# Reading a minibinder's interface with ATP synthase subunit delta

Our starting design is a 76-residue minibinder that lays its second helix along a helical face of Spiroplasma F0F1 ATP synthase subunit delta. All structures and binding effects here are a model's estimates, not measurements.

Target: MIDEGLANQWSNGLFQLAREIKKITQFAEESNKLIDIFTTYPEFIDITSSSNITIETRKEIISETFKNHIEPYMLNFFFLLIDEHHFQCVRFILKEFRKLCNEYQDVNYGIIYSVIELSNQQINQIKLKIEKVIKHKIKVVNKIDKSLIGGIKVKVRNQVFDGSVKGQIDQLKQELLSHE

Starting binder: MRRPFTARELLLKRYKALANGQNFPVLDTSGFSDEEKDALLIEILREIFRLFGYSEAEVDRKAAVVQRRLEALRAQ

Backbone model:
């Protein structure tokens, strides 16, 4: 039986670590892969958590399996779960951690869609404008979307900011008026 | 009484079900001997190493490391 309250505490601890070392994206990607493995082979968790395998041997198996394929901090987190007899809950813990990462990225991560690649200066200007609207800092990435008719589209928190169409029209009008 | 499936046979059955988009039950290992659990674990590790992209020779070598450790544990 899984103690969900205890498992959530471990998930929050892992999330705090990932945020402090600024590796939320990498840890989320590794967690997705680990969840897939543990879902496909749930007996791995059951067997490596059984009382007939010593703590020392469990850590050695986990190290041989995942060393060099996951962040050392994630590997050490597994060792802590083994030491505290909670590795049986690792799949649930990683799922809750993934949920925390997804919520964080939805709030603090924006995507700028454009027909062509934007310069870093253009990206930063868009970022600053969006930050003024949402009143907190965000990280942005630029992705090419050739299906756009023109301009840019920004997605943050499942909201879409299509100010590029309006902004371009307004700027063109201003340019035409100023060229008198 | 029929002999139980080997660990490789159980994994192959599960893998075929997954490839066909079918659900399969989680194996109840509570009645497995230590030897049966170790064998199943080794076969799972081989599949995980294959997912990580190791060659069959590397898979064999890495699985052998874990096999020897389990054998040493059981000899105590």
């Amino acid at each position: 039986m899984i103690d969900e309250g205890l498992a959530n505490q471990w998930s929050n601890g892992l999330f705090q670590l990932a945020r402090e070392i600024k590796k939320i994206t990498q840890f989320a990607e590794e967690s997705n892969k680990l969840i897939d493995i543990f879902t496909t082979y749930p007996e791995f968790i059951d067997i490596t958590s059984s009382s007939n395998i010593t703590i020392e041997t469990r850590k050695e198996i986990i190290s041989e399996t995942f060393k060099n394929h996951i962040e050392p901090y994630m590997l050490n987190f597994f060792f802590l779960l083994i030491d505290e007899h909670h590795f049986q809950c690792v799949r649930f813990i990683l799922k809750e951690f993934r949920k925390l990462c997804n919520e964080y990225q939805d709030v603090n991560y924006g995507i700028i869609y454009s027909v062509i690649e934007l310069s870093n200066q253009q990206i930063n200007q868009i970022k600053l404008k969006i930050e003024k609207v949402i009143k907190h800092k965000i990280k942005v990435v630029n992705k090419i979307d050739k299906s756009l008719i023109g301009g840019i589209k920004v997605k943050v928190r499942n909201q879409v900011f299509d100010g590029s169409v309006k902004g371009q029209i307004d700027q063109l009008k201003q340019e035409l008026l100023s060229h008198e | 009484m029929r002999r139980p499936f080997t660990a490789r046979e159980l994994l192959l059955k599960r893998y075929k079900a997954l490839a066909n988009g079918q659900n399969f039950p989680v194996l109840d290992t509570s009645g497995f001997s230590d030897e049966e659990k170790d064998a199943l674990l080794i076969e799972i590790l081989r599949e995980i190493f294959r997912l990580f992209g190791y060659s069959e020779a590397e898979v064999d070598r890495k699985a052998a490391v874990v096999q020897r450790r389990l054998e040493a544990l059981r000899a105590q």

The binder's Leu41, Ile44, Leu45 and Ile48 surround target Phe44. Helix 1 and a loop reach target Thr40 through Glu43, while helix 3 runs past target Glu60 and Glu64. Each round swaps binder residues in the parent, the best design so far.

## Round 1

Leu51 grazes target Ile37 and Tyr41; Leu70 grazes Ile53, Thr57 and Ile61. Is binding impaired by Leu51→Ala with Leu70→Tyr?

Prediction: Yes, severely. Tyr70 packs against all three neighbors, but Ala51 loses touch and other packing slips. Either swap could be responsible.

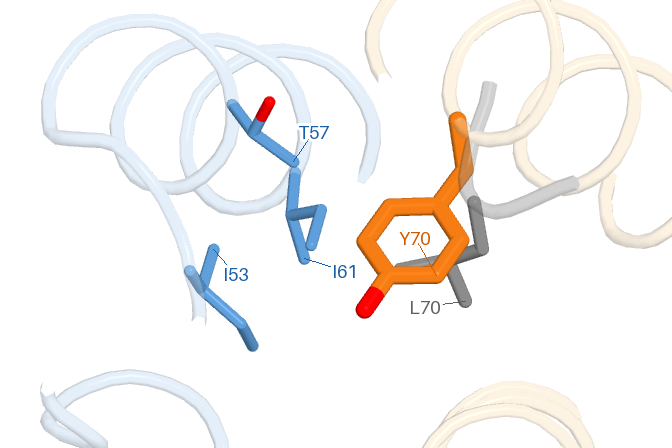
Leu70→Tyr beside target Ile53, Thr57 and Ile61, with the old side chain gray, the new orange and the target blue. The close-ups each come from a single predicted structure, whose polar contacts are dashed; the description keeps to bonds found in a majority of the models.

## Round 2

Arg14 hydrogen-bonds to target Thr40's backbone and salt-bridges Glu43; Leu73 packs against Ile53 and Thr57. Do Arg14→Ser and Leu73→Lys push affinity up or down?

Prediction: Far down. Lys73 trades its packing for a salt bridge to target Glu56, and serine seems too short to replace arginine's bonds.

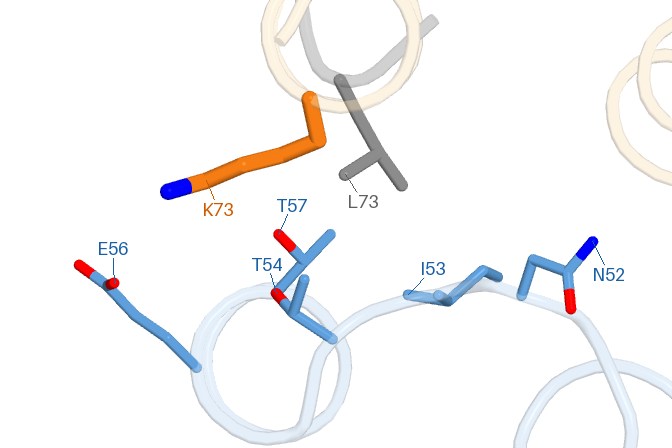
Leu73→Lys near target Ile53, Glu56 and Thr57.

## Round 3

Leu27 packs against target Glu43 and bonds to it through the backbone; Arg69 salt-bridges Glu60. Is Leu27→Met with Arg69→Trp a gain, a loss or neutral?

Prediction: Neutral, so the parent stays. Met27 keeps both contacts. Trp69 covers target Glu60, Ile61 and Glu64, perhaps offsetting the lost bridge.

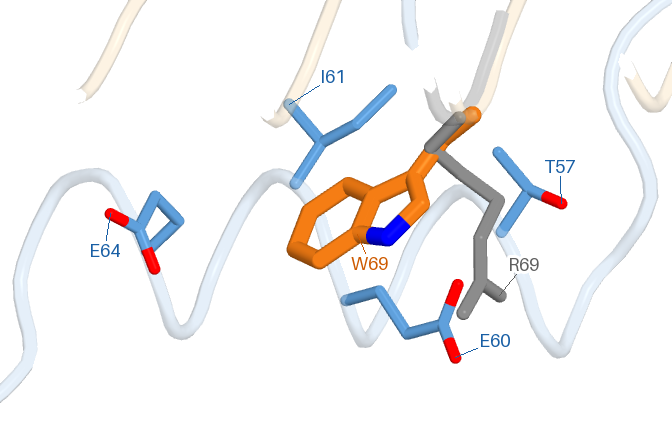
Arg69→Trp near target Glu60, Ile61 and Glu64.

## Round 4

Arg14 holds target Thr40 and Glu43, while Phe24 has no steady partner. With Arg14→Met and Phe24→Glu, is binding increased, decreased or unchanged?

Prediction: Decreased. Glu24 reaches target Thr39 and salt-bridges Arg91, but Met14 only brushes Glu43. The new bridge apparently cannot replace arginine's polar contacts.

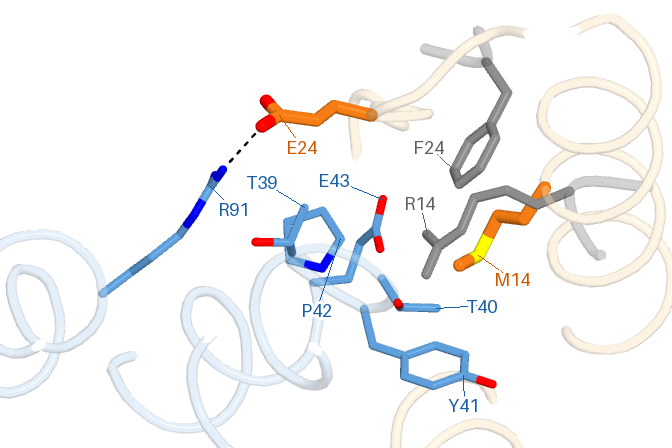
Arg14→Met and Phe24→Glu near target Thr39, Thr40, Glu43 and Arg91.

## Round 5

Leu27 rests on target Glu43, and Leu51 skims Ile37 and Tyr41. Will Leu27→Phe and Leu51→Trp let the binder engage more strongly?

Prediction: No, about as strongly. Phe27 keeps only the backbone bond, while Trp51 packs against target Ile37. These changes may cancel.

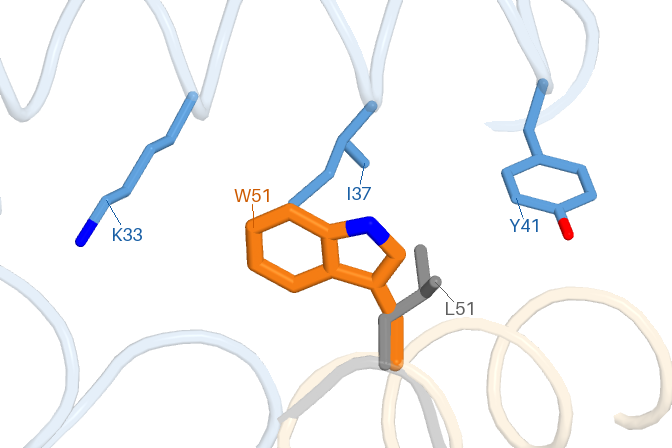
Leu51→Trp near target Lys33, Ile37 and Tyr41.

## Round 6

Val26 packs against target Pro42, and Glu47 against Tyr41. With Val26→Lys and Glu47→Asp, does the binder hold on as well as before?

Prediction: Yes, and better; this becomes the parent. Lys26 keeps Pro42 and adds a salt bridge to target Asp46. The shorter Asp47 withdraws from Tyr41, which now hydrogen-bonds to binder Tyr15. Either change could help.

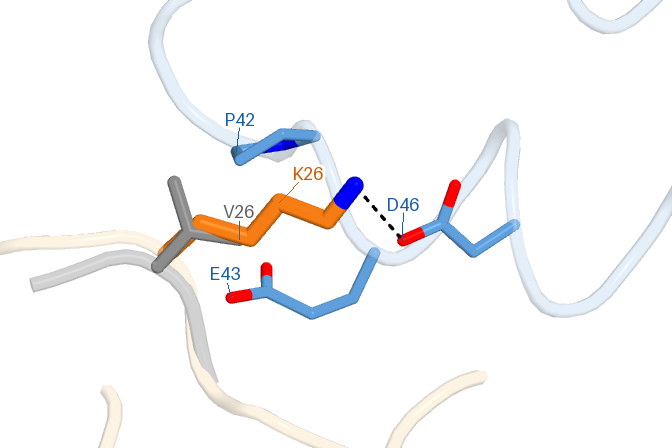
Val26→Lys near target Pro42, Glu43 and Asp46.

## Round 7

Leu27 contacts target Glu43, which Thr29 hardly reaches. Is binding impaired by Leu27→Ile and Thr29→Leu?

Prediction: Not at all; it is enhanced, and both swaps carry forward. Ile27 preserves the old contacts, while Leu29 packs against target Glu43 and Ile47, plausibly extending the hydrophobic interface.

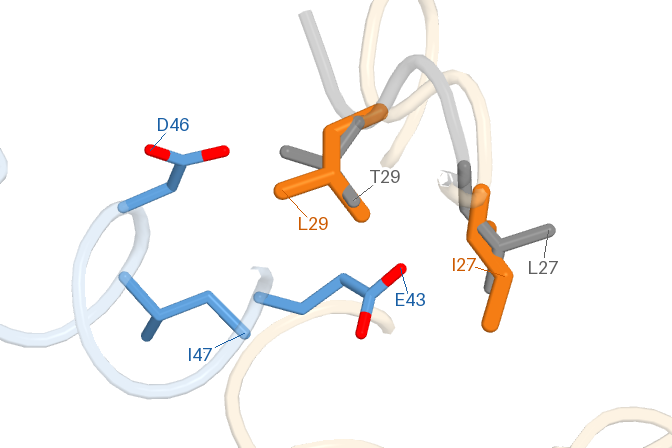
Thr29→Leu and Leu27→Ile near target Glu43, Asp46 and Ile47.

## Round 8

Leu45 lies against target Phe44 and Thr65, and Phe49 against Glu64 and Thr65. Which way do Leu45→Ala and Phe49→Met move affinity?

Prediction: Neither way, it seems. Ala45 barely reaches its partners and Met49 keeps only Thr65. Binder Ile48 picks up target Phe44 and Phe66, perhaps compensating.

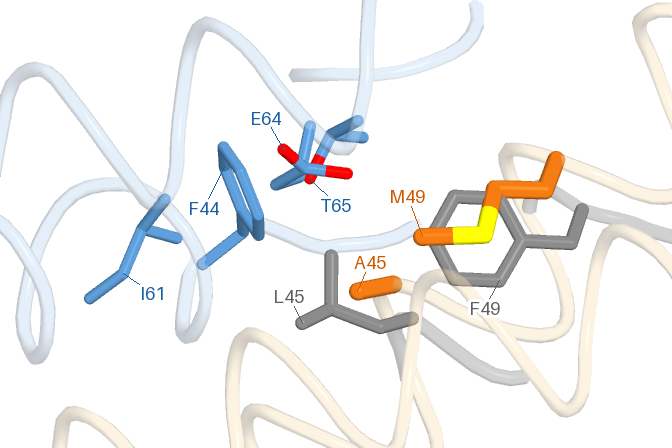
Leu45→Ala and Phe49→Met near target Phe44, Glu64 and Thr65.

## Round 9

Leu51 brushes target Tyr41, and Leu73 packs against Ile53. Would you label Leu51→Ile with Leu73→Glu a gain, a loss or neutral?

Prediction: Loss. Ile51 still just brushes Tyr41, and Glu73 adds hydrogen bonds to target Thr54 and Thr57. Binder Tyr15 and Phe24 lose packing, and shielding a charge from water may cost more than the new bonds repay.

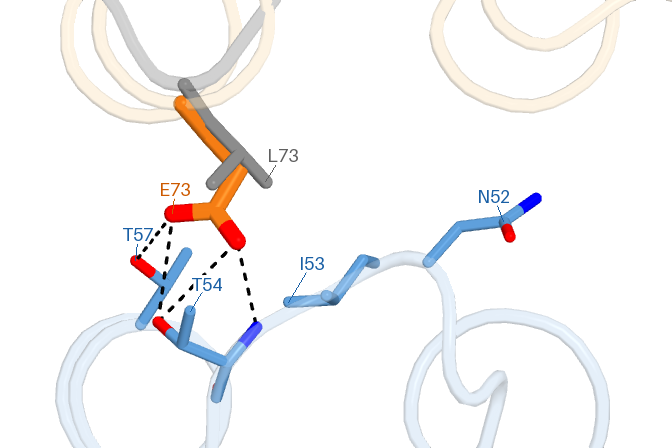
Leu73→Glu near target Ile53, Thr54 and Thr57.

## Round 10

Ile44 packs against target Tyr41, Glu43 and Phe44; Leu51 grazes Tyr41. How would you classify the effect of Ile44→Val and Leu51→Lys on binding?

Prediction: Decreased. Lys51 salt-bridges target Asp36, but the smaller Val44 loses Glu43. Thinner central packing is one possible cause.

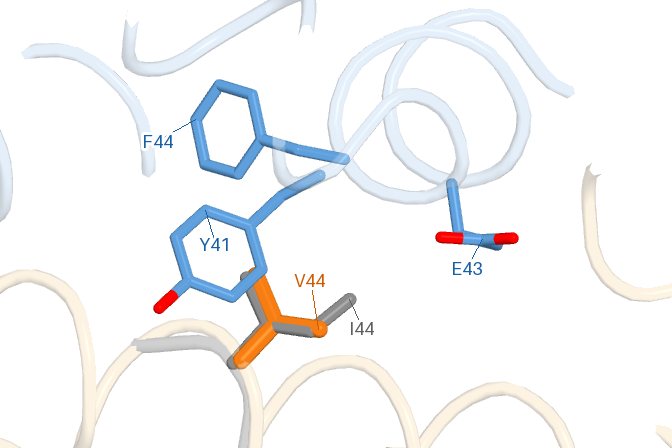
Ile44→Val near target Tyr41, Glu43 and Phe44.

## Round 11

Ile48 touches target Ile37, Tyr41 and Thr65; Arg69 salt-bridges Glu60. Will Ile48→Val and Arg69→Thr strengthen the grip?

Prediction: No, it stays about the same. Val48 gives up Thr65, and Thr69 merely packs against Glu60. Again that salt bridge looks dispensable.

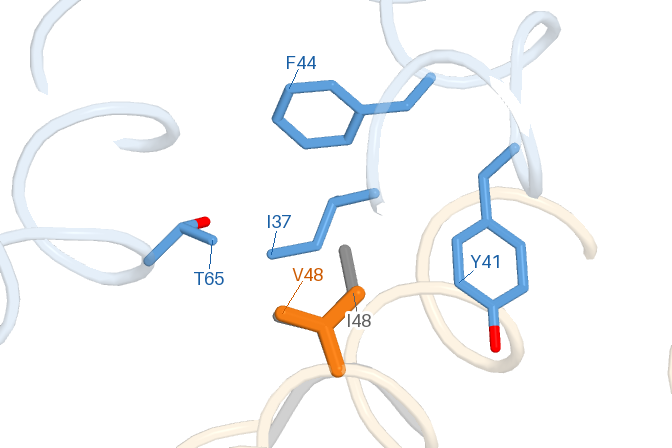
Ile48→Val near target Ile37, Tyr41 and Thr65.

## Round 12

Leu40 packs against target Glu43 and Ile47, while Asp47 skims Tyr41. Does the Leu40→Phe, Asp47→Lys variant hold on as well?

Prediction: No, less well. Phe40 keeps both partners and Lys47 packs against Tyr41, but binder Phe24 loses target Thr40 and Lys37 loses Ile47. The added bulk may displace neighbors.

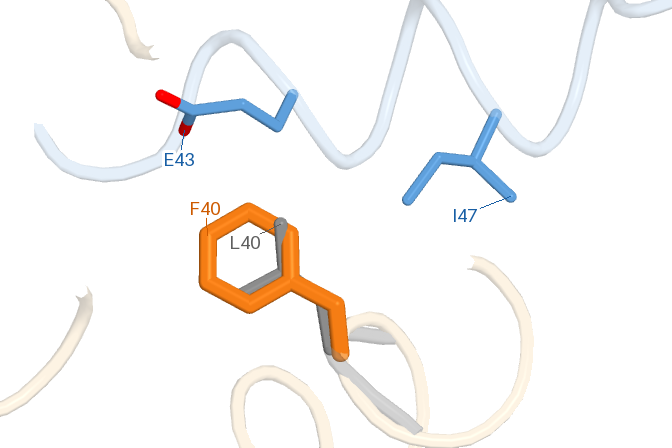
Leu40→Phe near target Glu43 and Ile47.

## Round 13

Arg14 bonds to target Thr40 and Glu43; Phe49 covers Glu64 and Thr65. Is binding impaired by Arg14→Tyr and Phe49→Ile?

Prediction: Yes, greatly. Tyr14 hydrogen-bonds to Glu43 but loses the salt bridge and the Thr40 bond. Ile49 keeps only Thr65, and binder Leu45 loses its packing. Three setbacks without Arg14 suggest it matters, though it never changes alone.

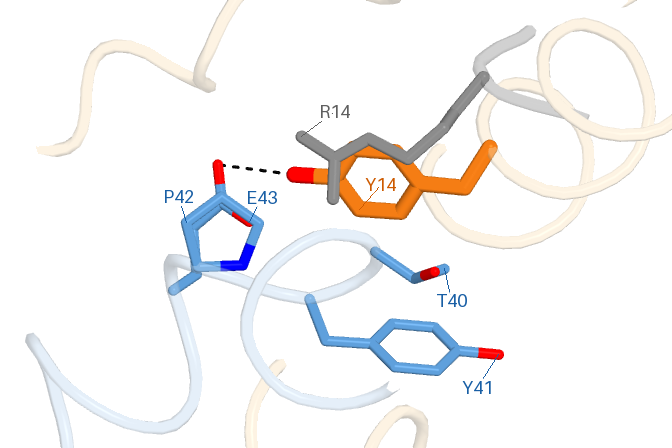
Arg14→Tyr near target Thr40 and Glu43.

## Round 14

Leu29 and Leu40 both rest on target Glu43 and Ile47. Do Leu29→Phe and Leu40→Phe send affinity up or down?

Prediction: Down. Both rings keep those partners, yet binder Phe24 and Lys37 lose contact as in round 12. Crowding from the shared Phe40 is a plausible explanation.

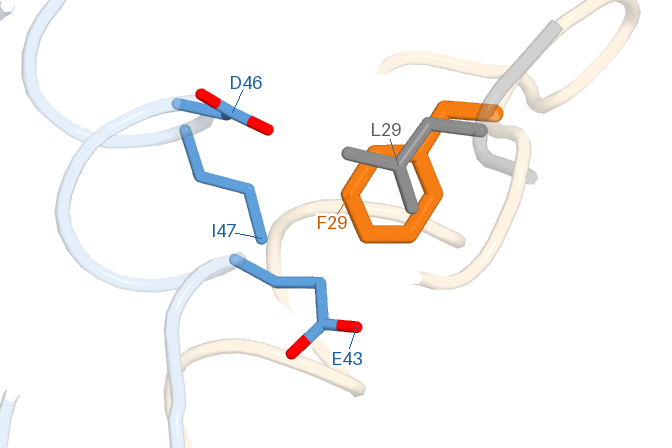
Leu29→Phe near target Glu43, Asp46 and Ile47.

## Round 15

Phe24 packs against target Thr40, and Val65 against Glu64. Is Phe24→Met with Val65→Leu a gain, a loss or neutral?

Prediction: Neutral. Met24 adds target Thr39, while Leu65 nearly leaves Glu64. These edge positions appear tolerant of hydrophobic exchanges.

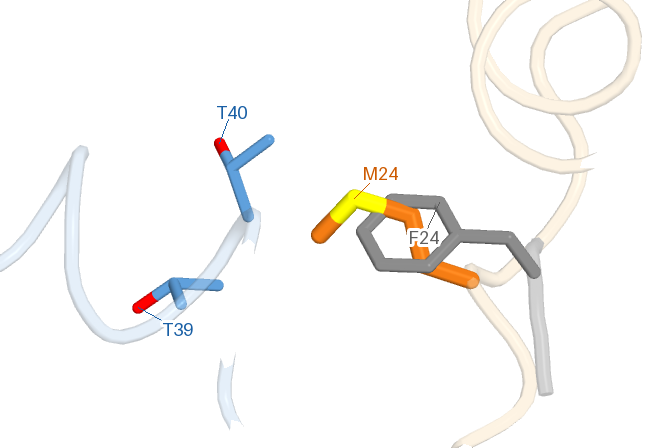
Phe24→Met near target Thr39 and Thr40.

## Round 16

Lys26 touches target Pro42 and salt-bridges Asp46; Ile27 packs against and bonds to Glu43. Do Lys26→Asp and Ile27→Gly increase binding, decrease it or leave it unchanged?

Prediction: Decreased. Asp26 keeps Pro42 but loses the bridge, and Gly27 loses both packing and backbone bond. Charge repulsion and a floppier loop could each contribute.

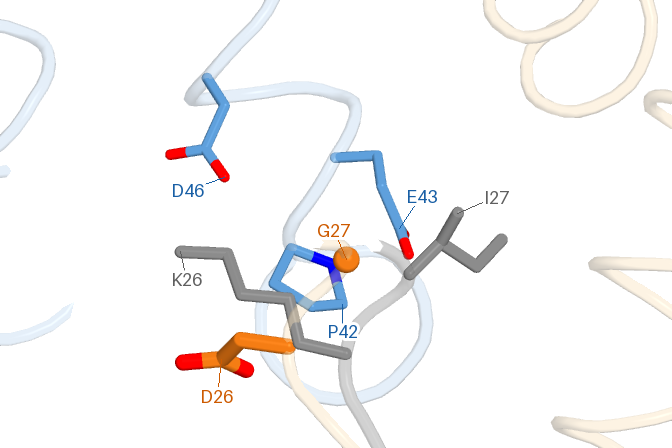
Lys26→Asp and Ile27→Gly near target Pro42, Glu43 and Asp46.

## What this target wants

The best design comes from round 7 and carries Val26→Lys, Leu27→Ile, Thr29→Leu and Glu47→Asp. It is predicted to bind better than the start, with a confidently modelled interface.

Final binder: MRRPFTARELLLKRYKALANGQNFPKIDLSGFSDEEKDALLIEILRDIFRLFGYSEAEVDRKAAVVQRRLEALRAQ

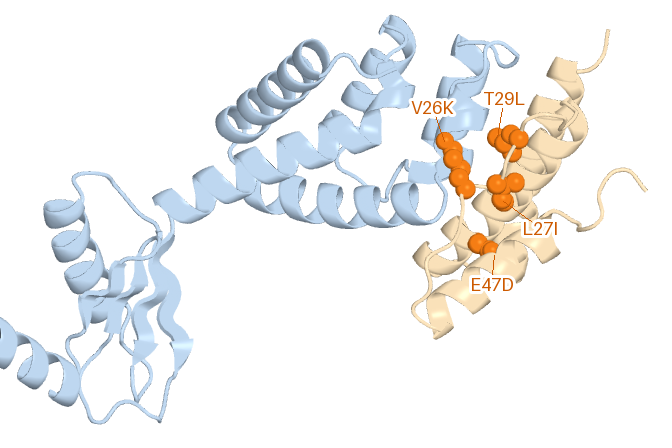
The final complex, with the target pale blue, the binder pale orange and changed side chains as orange spheres.

The predictions favor a hydrophobic core of binder Leu40, Leu41, Ile44, Ile48 and Phe52 over target Ile37, Tyr41, Phe44 and Ile47, extended by Leu29. Beside it they favor Arg14 facing target Glu43, Lys26 facing Asp46, and a hydrophobic residue at 27 that keeps its backbone bond. Asp47 accompanies Tyr15's bond to target Tyr41. Binder positions 45 and 69 look more forgiving.

They disfavor replacing Arg14, phenylalanine at 40, charges at 73, and the pairing of Asp26 with Gly27. At 51, only tryptophan appears in a variant that keeps pace with leucine. Because every swap comes paired, these preferences remain inferences, but a new salt bridge or hydrogen bond repeatedly fails to rescue a design that gives up existing contacts.